# Minibinder design against a Clostridium botulinum DinB family protein

Target sequence: MLGEFLETYKANRQLTYDILNQLSDEELKKAWTRPGLNSFVKNIKEMISVENAFITAIDNEDMSFDNVPDVFDFSGDLNRDKLLDGLKESDERLEKCINNIKGNKVIKWYDISIALETHLTNLIAHEVFHQGMMAMALYQFGIDIPKSWMESWALPQTIK

Starting binder sequence: GRSRSSRRIQRLYKAFKAGIREIVRIAAEVKENSDDDEEREEIMEILMEIFEELLEFFLRLLR

A model of the two together, with the target as the first chain:
């Protein structure tokens, strides 16, 4: 379970690297027509923040967004280099965390407890959700779909 | 093999991914088939809202 999860998670993460490296700086910061997480940089920053919260929850056996340590300095301008560093460091932290797990864990999610497998599945589901949001934005703006995304998601290239 | 619980978790996740992909494919078709920029933006906003509801629904089912 854990080794297979890491392999799947790393393969999925590569798609995030591919779009982050393919988009221009302007495209990364372009505002989408919605409130909230309305740009590529904001979506990727959210993925980093949530991953770190999930890692901390494994260590604490308690999922909380209130006391998550600030692992990365996201102050100032969000750019490609900051996001690349954050993804790399967070993924290294996740791998180290998972490799140190001994036996089964149960994670407290507020008023319920979930199995470790459920917790990790929620993490990768959150990653997939943000990738889907970004894919829809690519079509909305007429931006090319990365080749690896067309292959992994069976998606057509954008019509311009 | 895998436990009954583990198989349920995997089936739900695979269905979630398939749902994500289908919504994204609708977005691709909207871009392909609409010449009206305002109509496309409106439909895309609706699809993004459906997308967020799908995630919330999945997380509830998985609990």
């Amino acid at each position: 379970m854990l080794g297979e999860f890491l392999e799947t998670y790393k393969a999925n993460r590569q798609l995030t690297y591919d779009i982050l490296n393919q988009l221009s700086d302007e495209e990364l910061k372009k505002a989408w027509t919605r409130p909230g997480l309305n740009s590529f940089v904001k979506n990727i920053k959210e993925m980093i923040s949530v991953e770190n919260a999930f890692i901390t929850a494994i260590d604490n056996e308690d999922m909380s967004f209130d006391n998550v340590p600030d692992v990365f300095d996201f102050s100032g301008d969000l750019n490609r280099d900051k996001l690349l560093d954050g993804l790399k460091e967070s993924d290294e932290r996740l791998e180290k965390c998972i490799n140190n797990i001994k036996g089964n864990k149960v994670i407290k999610w507020y008023d319920i407890s979930i199995a470790l497998e459920t917790h990790l599945t929620n993490l990768i589901a959150h990653e997939v959700f943000h990738q889907g949001m970004m894919a829809m934005a690519l079509y909305q703006f007429g931006i090319d779909i990365p080749k690896s995304w067309m292959e992994s998601w069976a998606l057509p290239q954008t019509i311009k | 093999g895998r436990s009954r619980s583990s198989r349920r978790i995997q089936r739900l996740y695979k269905a979630f991914k398939a749902g994500i992909r289908e919504i994204v494919r609708i977005a691709a078709e909207v871009k392909e088939n609409s010449d009206d920029d305002e109509e496309r933006e409106e439909i895309m906003e609706i699809l993004m809202e459906i997308f967020e509801e799908l995630l919330e629904f999945f997380l509830r089912l998985l609990r």

Every structure and every effect on binding described here was computed, not measured in an experiment.

## The patch around target T121

The first variant combined the binder mutations S6D, I9L and Y13F, and its predicted binding was far weaker than that of the starting design. On helix 1, S6 had donated or accepted a hydrogen bond with target E117, I9 had rested on target E117 and T121, and Y13 had covered target T121, I124, A125 and V128. An aspartate beside a glutamate may have been repelled, but the variant could not be placed reliably and no single mutation could be blamed. The starting design remained the baseline.

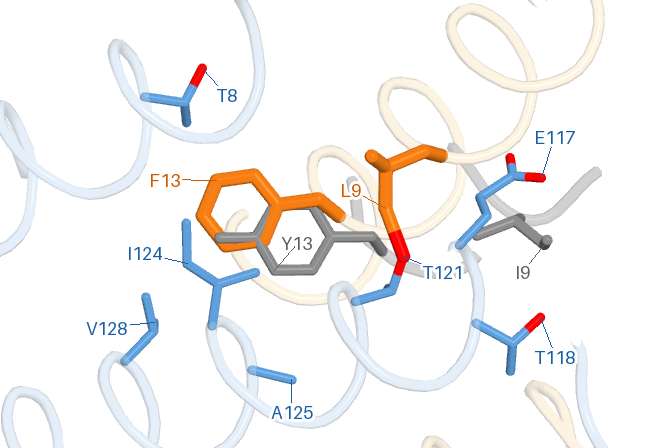
Y13F and I9L near target E117, T121, I124 and V128, with old side chains in gray, new ones in orange and target residues in blue. Here and below, any dashes link polar atoms that lie close in one sampled model; the description keeps to bonds found in a majority of the models.

With K17N, L59A and L62V, computed binding also went down sharply. In the baseline, K17 lay against target V128, L59 against target N122, and L62 against target T118 and T121. All three replacements were shorter and may have left these surfaces uncovered, although the modelled complex was too uncertain to show it.

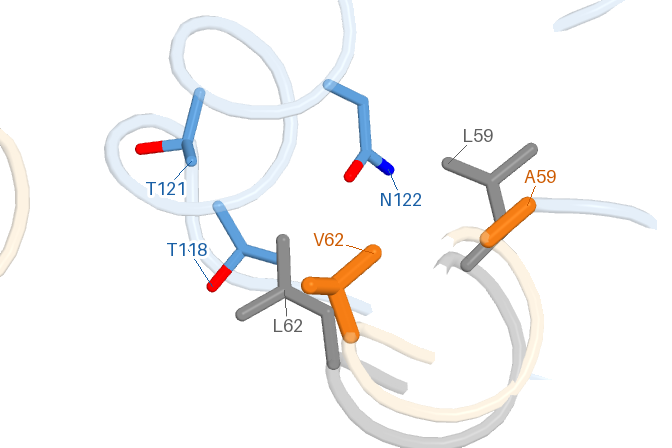
L62V and L59A beside target T118, T121 and N122.

## The surface around target M133 and M136

M48F alone was predicted to be beneficial. The methionine on binder helix 2 had touched target M133 and M136. Phenylalanine kept both contacts and also reached target W32 and R34, while binder K31 lost its contact with target Y139. The broad, rigid ring probably filled the space between these side chains better than a slender methionine. This variant became the baseline.

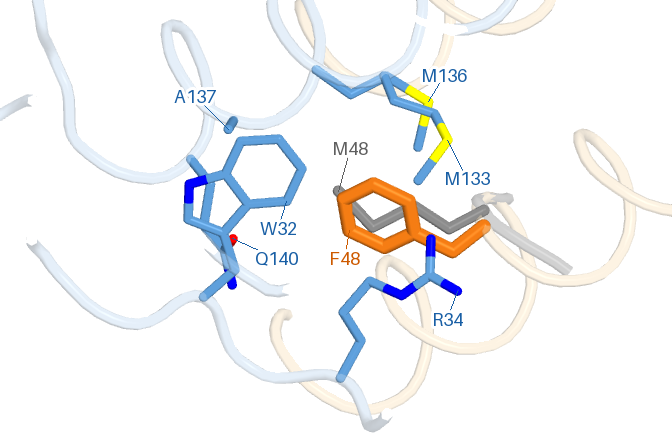
M48F among target W32, R34, M133 and M136.

Adding R8G, A28R and F51L made predicted binding much stronger. Position 8 had no lasting contact with the target before or after. Where A28 had reached only target Y139, arginine also lay along target P156 and I159 and hydrogen-bonded to the backbone of target Q157. L51 met the same target residues as the phenylalanine had: F129, G132, M133 and M136. Elsewhere, binder K31 gained a hydrogen bond to the backbone of target Q140. Longer reach at 28 or a better fit at 51 could have contributed, but their shares were not separated. All three mutations joined M48F in the baseline.

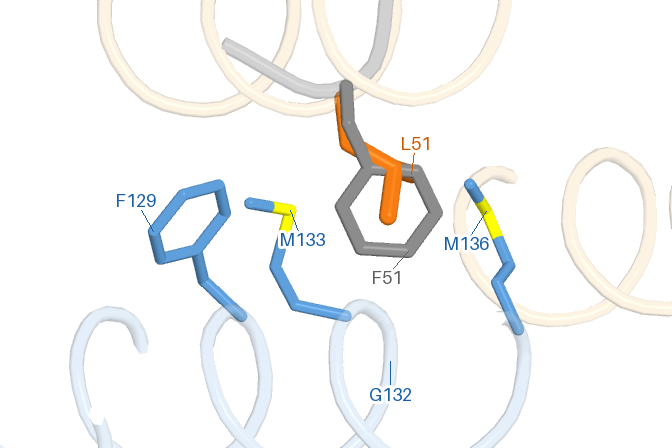
F51L against target F129, G132, M133 and M136.

The combination of M44Q, E45R and L47V was predicted to be very harmful. M44 and L47 had both leaned on target M136, with M44 also meeting target Q140, whereas E45 had only grazed target T33 and R34. No dependable model of the new complex emerged. A more polar residue at 44 and a shorter one at 47 plausibly took nonpolar cover away from the target methionine.

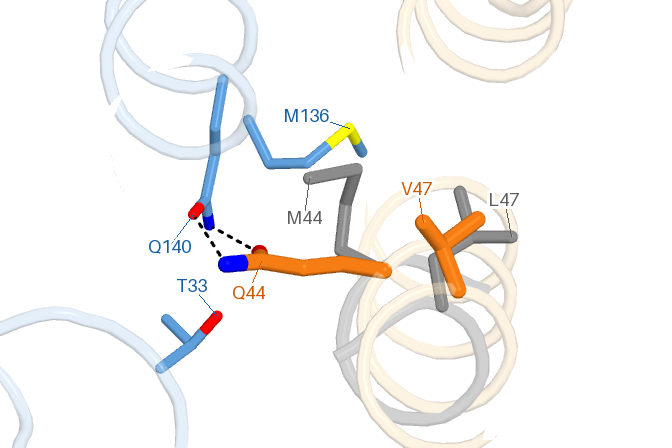
M44Q and L47V with target T33, M136 and Q140.

Computed binding fell steeply for L47F, E52F and L62F. F52 rested on target R34 and M133 but could not replace the glutamate's salt bridge to that arginine. F47 only brushed target M136, and F62 left target T118 and T121 for faint contact with target Y110 and I112. The binder also shifted, so that S6 lost its hydrogen bond to target E117, and I9 and Y13 came off target T121. The three rings may have been too bulky for the original fit.

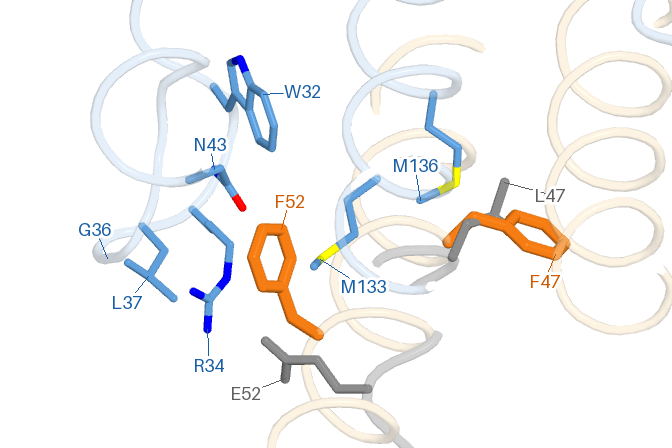
E52F and L47F near target W32, R34, M133 and M136.

## Helix 1 and the target's C-terminal region

R28D, K31I and E52D together weakened predicted binding. D28 kept only target Y139 from the arginine's set of partners. I31 touched target Y139 and Q140 but could not form the lysine's hydrogen bond, and binder R25 lost its bond to the backbone of target A154. Because D52 preserved the salt bridge with target R34, the losses along helix 1 seemed the likelier cause, though D52 also gave up contact with target F129.

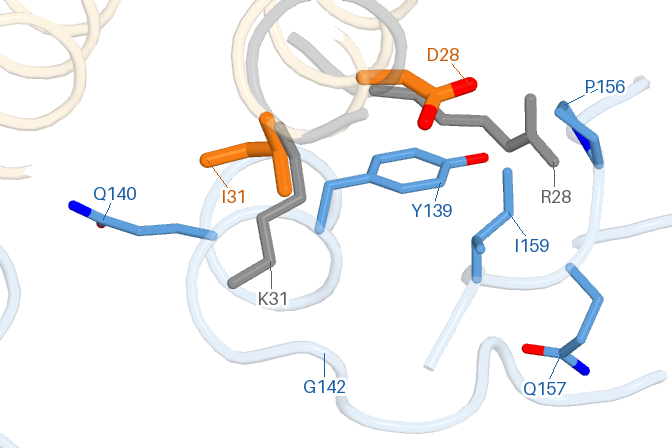
R28D and K31I beside target Y139, Q140, P156, Q157 and I159.

On its own, K31M was predicted to be neutral. Methionine stayed against target Q140 without the hydrogen bond to its backbone, and the bond from binder R28 to target Q157 disappeared too. Neither bond appeared essential, perhaps because water competes well for polar groups at the edge of an interface. The baseline kept K31.

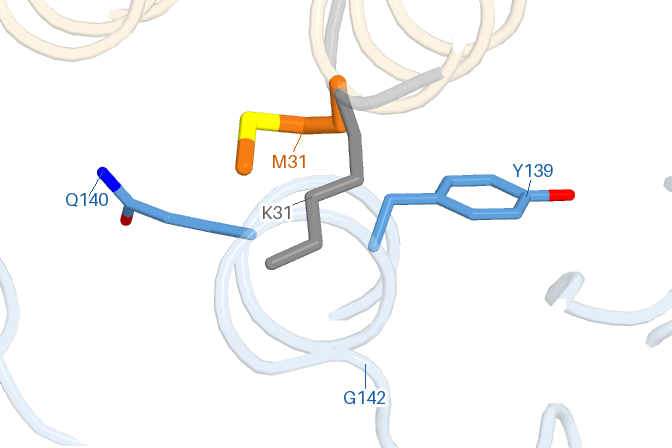
K31M next to target Y139, Q140 and G142.

Trimming one carbon with I20V left computed binding about where it was. Valine still met target V128 and W153 but no longer reached target F129. The site apparently tolerated a slightly smaller branched, nonpolar side chain, and the mutation was not carried forward.

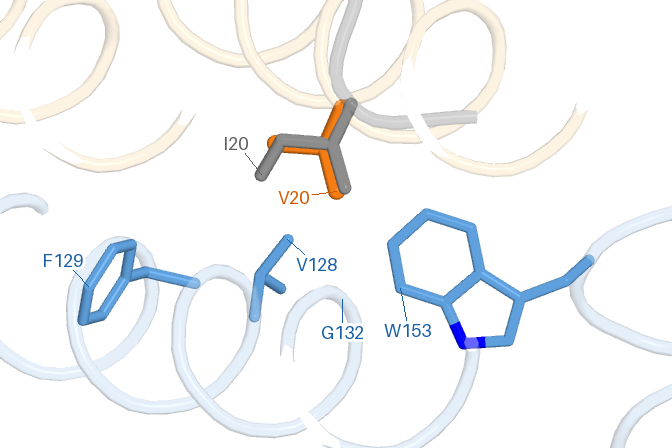
I20V with target V128, F129, G132 and W153.

E32Y was predicted to be harmless, with no gain. Like the glutamate, tyrosine lay against target I159, and it added a hydrogen bond to that residue's backbone. So close to the end of the target chain, where flexibility is common, an extra bond may have been worth little. The baseline was unchanged.

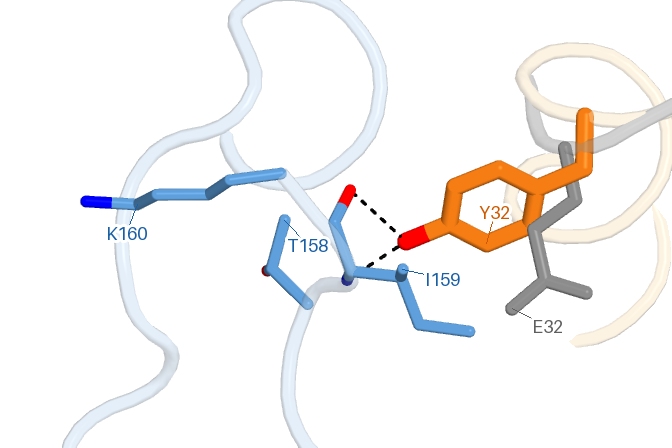
E32Y alongside target T158, I159 and K160.

## The nonpolar center and its flanks

Predicted binding was weaker with L51I. Isoleucine retained target F129, M133 and M136 but lost target G132. A glycine leaves a shallow hollow on a helix surface, and leucine, which branches farther from the backbone, may have entered it more easily than its isomer. The effect spread to helix 1, where S6 lost target E117 and both I9 and Y13 left target T121.

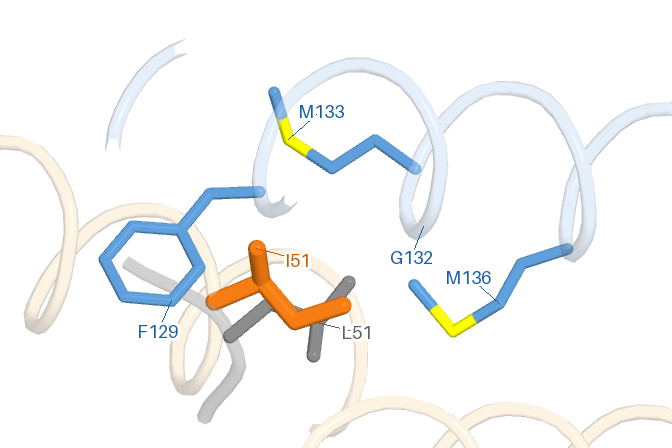
L51I facing target F129, G132, M133 and M136.

The single mutation I23M was predicted to be strongly deleterious. Both side chains made only glancing contact with target M136, so the local contacts did not explain the result. The start of helix 1 again lost its usual partners, and binder L12 moved onto target T121. Position 23 may have mattered indirectly, through the way the binder's two helices fitted together.

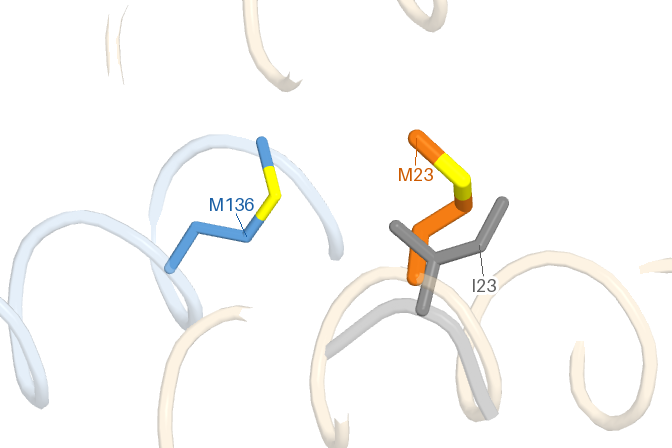
I23M near target M136.

Computed binding went down in the variant carrying R28E, K31Y and R63L. E28 kept target Y139 and P156 but lost target I159 and the bond to target Q157. Y31 lay on target Y139 and Q140 without the lysine's hydrogen bond, and position 63 remained marginal to the interface. Binder S6, I9 and Y13 lost contacts as before. This was the second setback involving an acid at 28, suggesting that negative charge suited the site poorly, although neither variant isolated it.

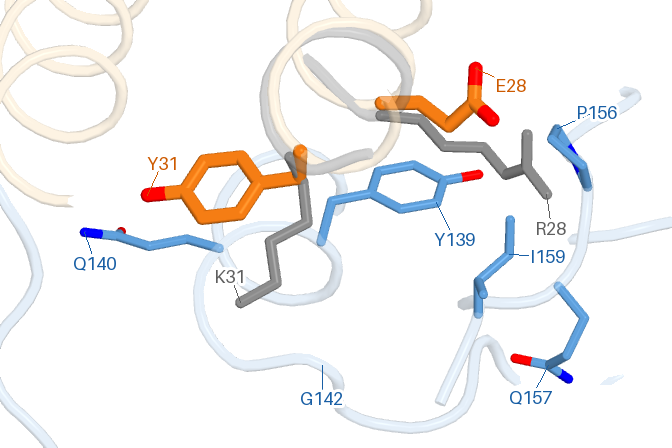
R28E and K31Y among target Y139, Q140, P156, Q157 and I159.

E41P, L51M and L62F gave far weaker predicted binding. P41 scarcely reached target T33, on which the glutamate had rested, and proline can also distort a helix. M51 kept target F129, G132 and M133 but lost target M136. F62 again abandoned target T118 and T121, only skimming target Y110. Any of the three could have contributed.

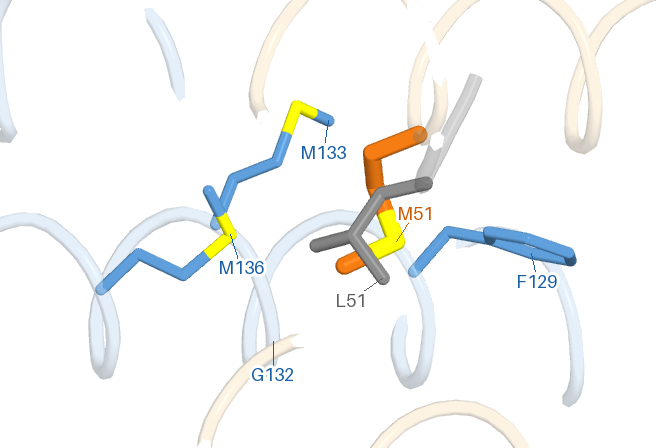
L51M with target F129, G132, M133 and M136.

Together, R2N, Q10K and Y13F were predicted to be neutral. Position 2 made no persistent contact in either form. Q10 had been at the fringe of target E117 and T121, and lysine instead formed a salt bridge with target E4. F13 covered the same four target residues as tyrosine, which suggested that the ring mattered more than the hydroxyl and that Y13F alone was unlikely to explain the first variant's loss. None of the three was retained.

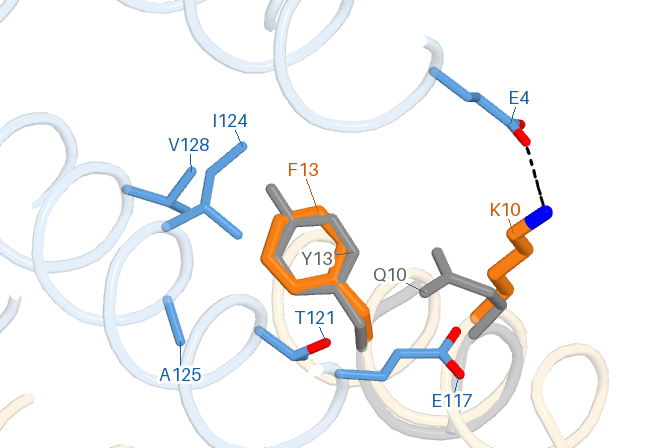
Y13F and Q10K near target E4, E117, T121, I124, A125 and V128.

L51N sent computed binding sharply down. Asparagine hydrogen-bonded to the backbone of target F129 and still touched target M133 and M136, but it lost target G132, and the start of helix 1 slipped again. One hydrogen bond probably could not repay the cost of stripping water from an amide in such nonpolar surroundings.

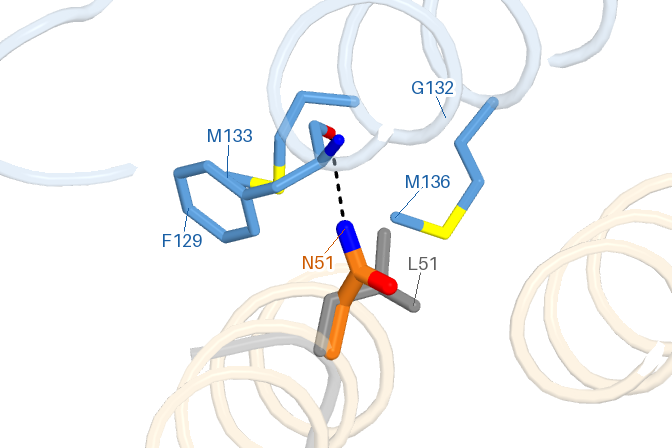
L51N among target F129, G132, M133 and M136.

## The two ends of the interface

Predicted binding hardly changed with I9K, R25M and L62T. K9 exchanged the isoleucine's contacts with target E117 and T121 for a hydrogen bond to target T118. T62 left target T118 and T121 and bonded to target N122. M25 made the opposite trade, giving up a bond to the backbone of target A154 to rest on target P156. These outer positions seemed to accept either kind of contact, though gains and losses may have cancelled. The baseline stayed as it was.

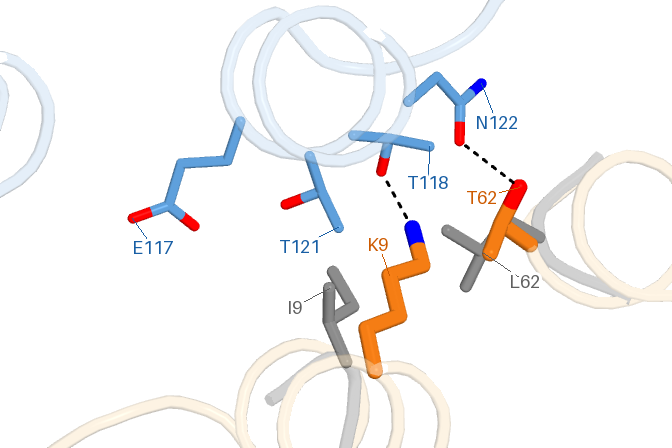
L62T and I9K beside target E117, T118, T121 and N122.

R28M was predicted to be neutral. Methionine held on to target Y139 and P156 while losing target I159 and the hydrogen bond to target Q157. Neither that bond nor the positive charge therefore appeared necessary, and arginine may have served mainly as a long side chain for packing. Glutamate had reached the same two target residues in a variant with weaker predicted binding, which fitted a penalty for acids without proving one. R28 was kept.

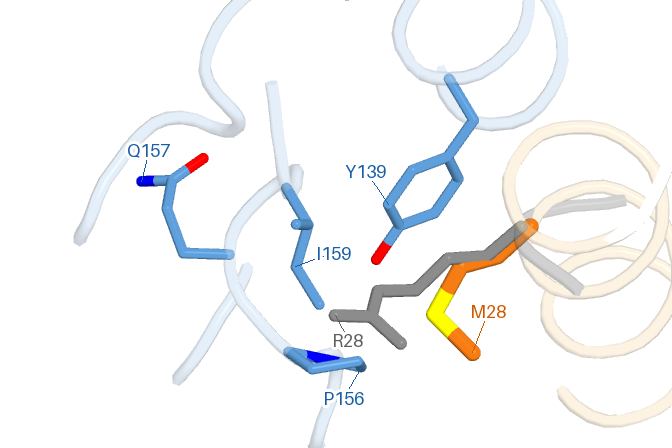
R28M with target Y139, P156, Q157 and I159.

## The whole interface

The best design carried R8G, A28R, M48F and F51L. Its interface was modelled with confidence, and its predicted binding was far stronger than that of the starting design.

Final binder sequence: GRSRSSRGIQRLYKAFKAGIREIVRIAREVKENSDDDEEREEIMEILFEILEELLEFFLRLLR

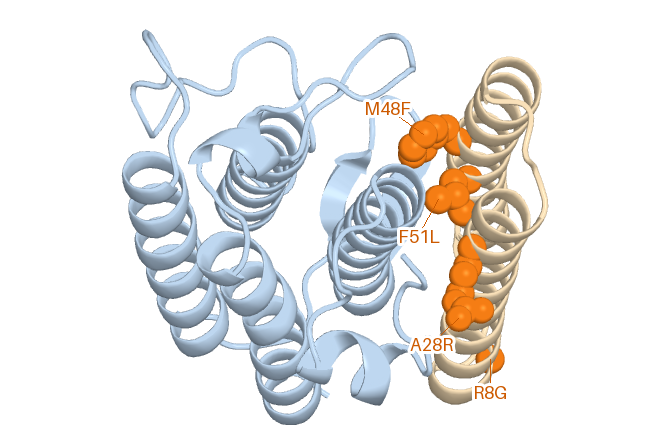
The final complex, with the target in pale blue, the binder in pale orange and side chains that differ from the start as orange spheres.

The predictions favored a binder that covered target F129, G132, M133 and M136 with well-fitting nonpolar side chains. Phenylalanine at binder position 48, reaching across to target W32 and R34, was the only gain traced to one mutation. Position 51 favored leucine over both isoleucine and asparagine. Around this center, the best design kept binder M44, L47 and an acid at 52 paired with target R34, although these were changed only in combinations. Binder I23 was worth preserving despite its minimal contact, while position 20 accepted isoleucine or valine.

The edges were more permissive. The predictions favored a long side chain at binder position 28, either arginine or methionine, against target Y139 and P156, and accepted tyrosine or phenylalanine at 13 over target T121 to V128. New polar contacts at the rim brought no clear predicted gain. The changes to avoid were a polar or beta-branched residue at 51, methionine at 23 and, less certainly, an acid at 28 or phenylalanine at 62. Computed binding went down whenever binder S6, I9 and Y13 together lost their hold on target E117 and T121, so the predictions also favored keeping that end of helix 1 seated.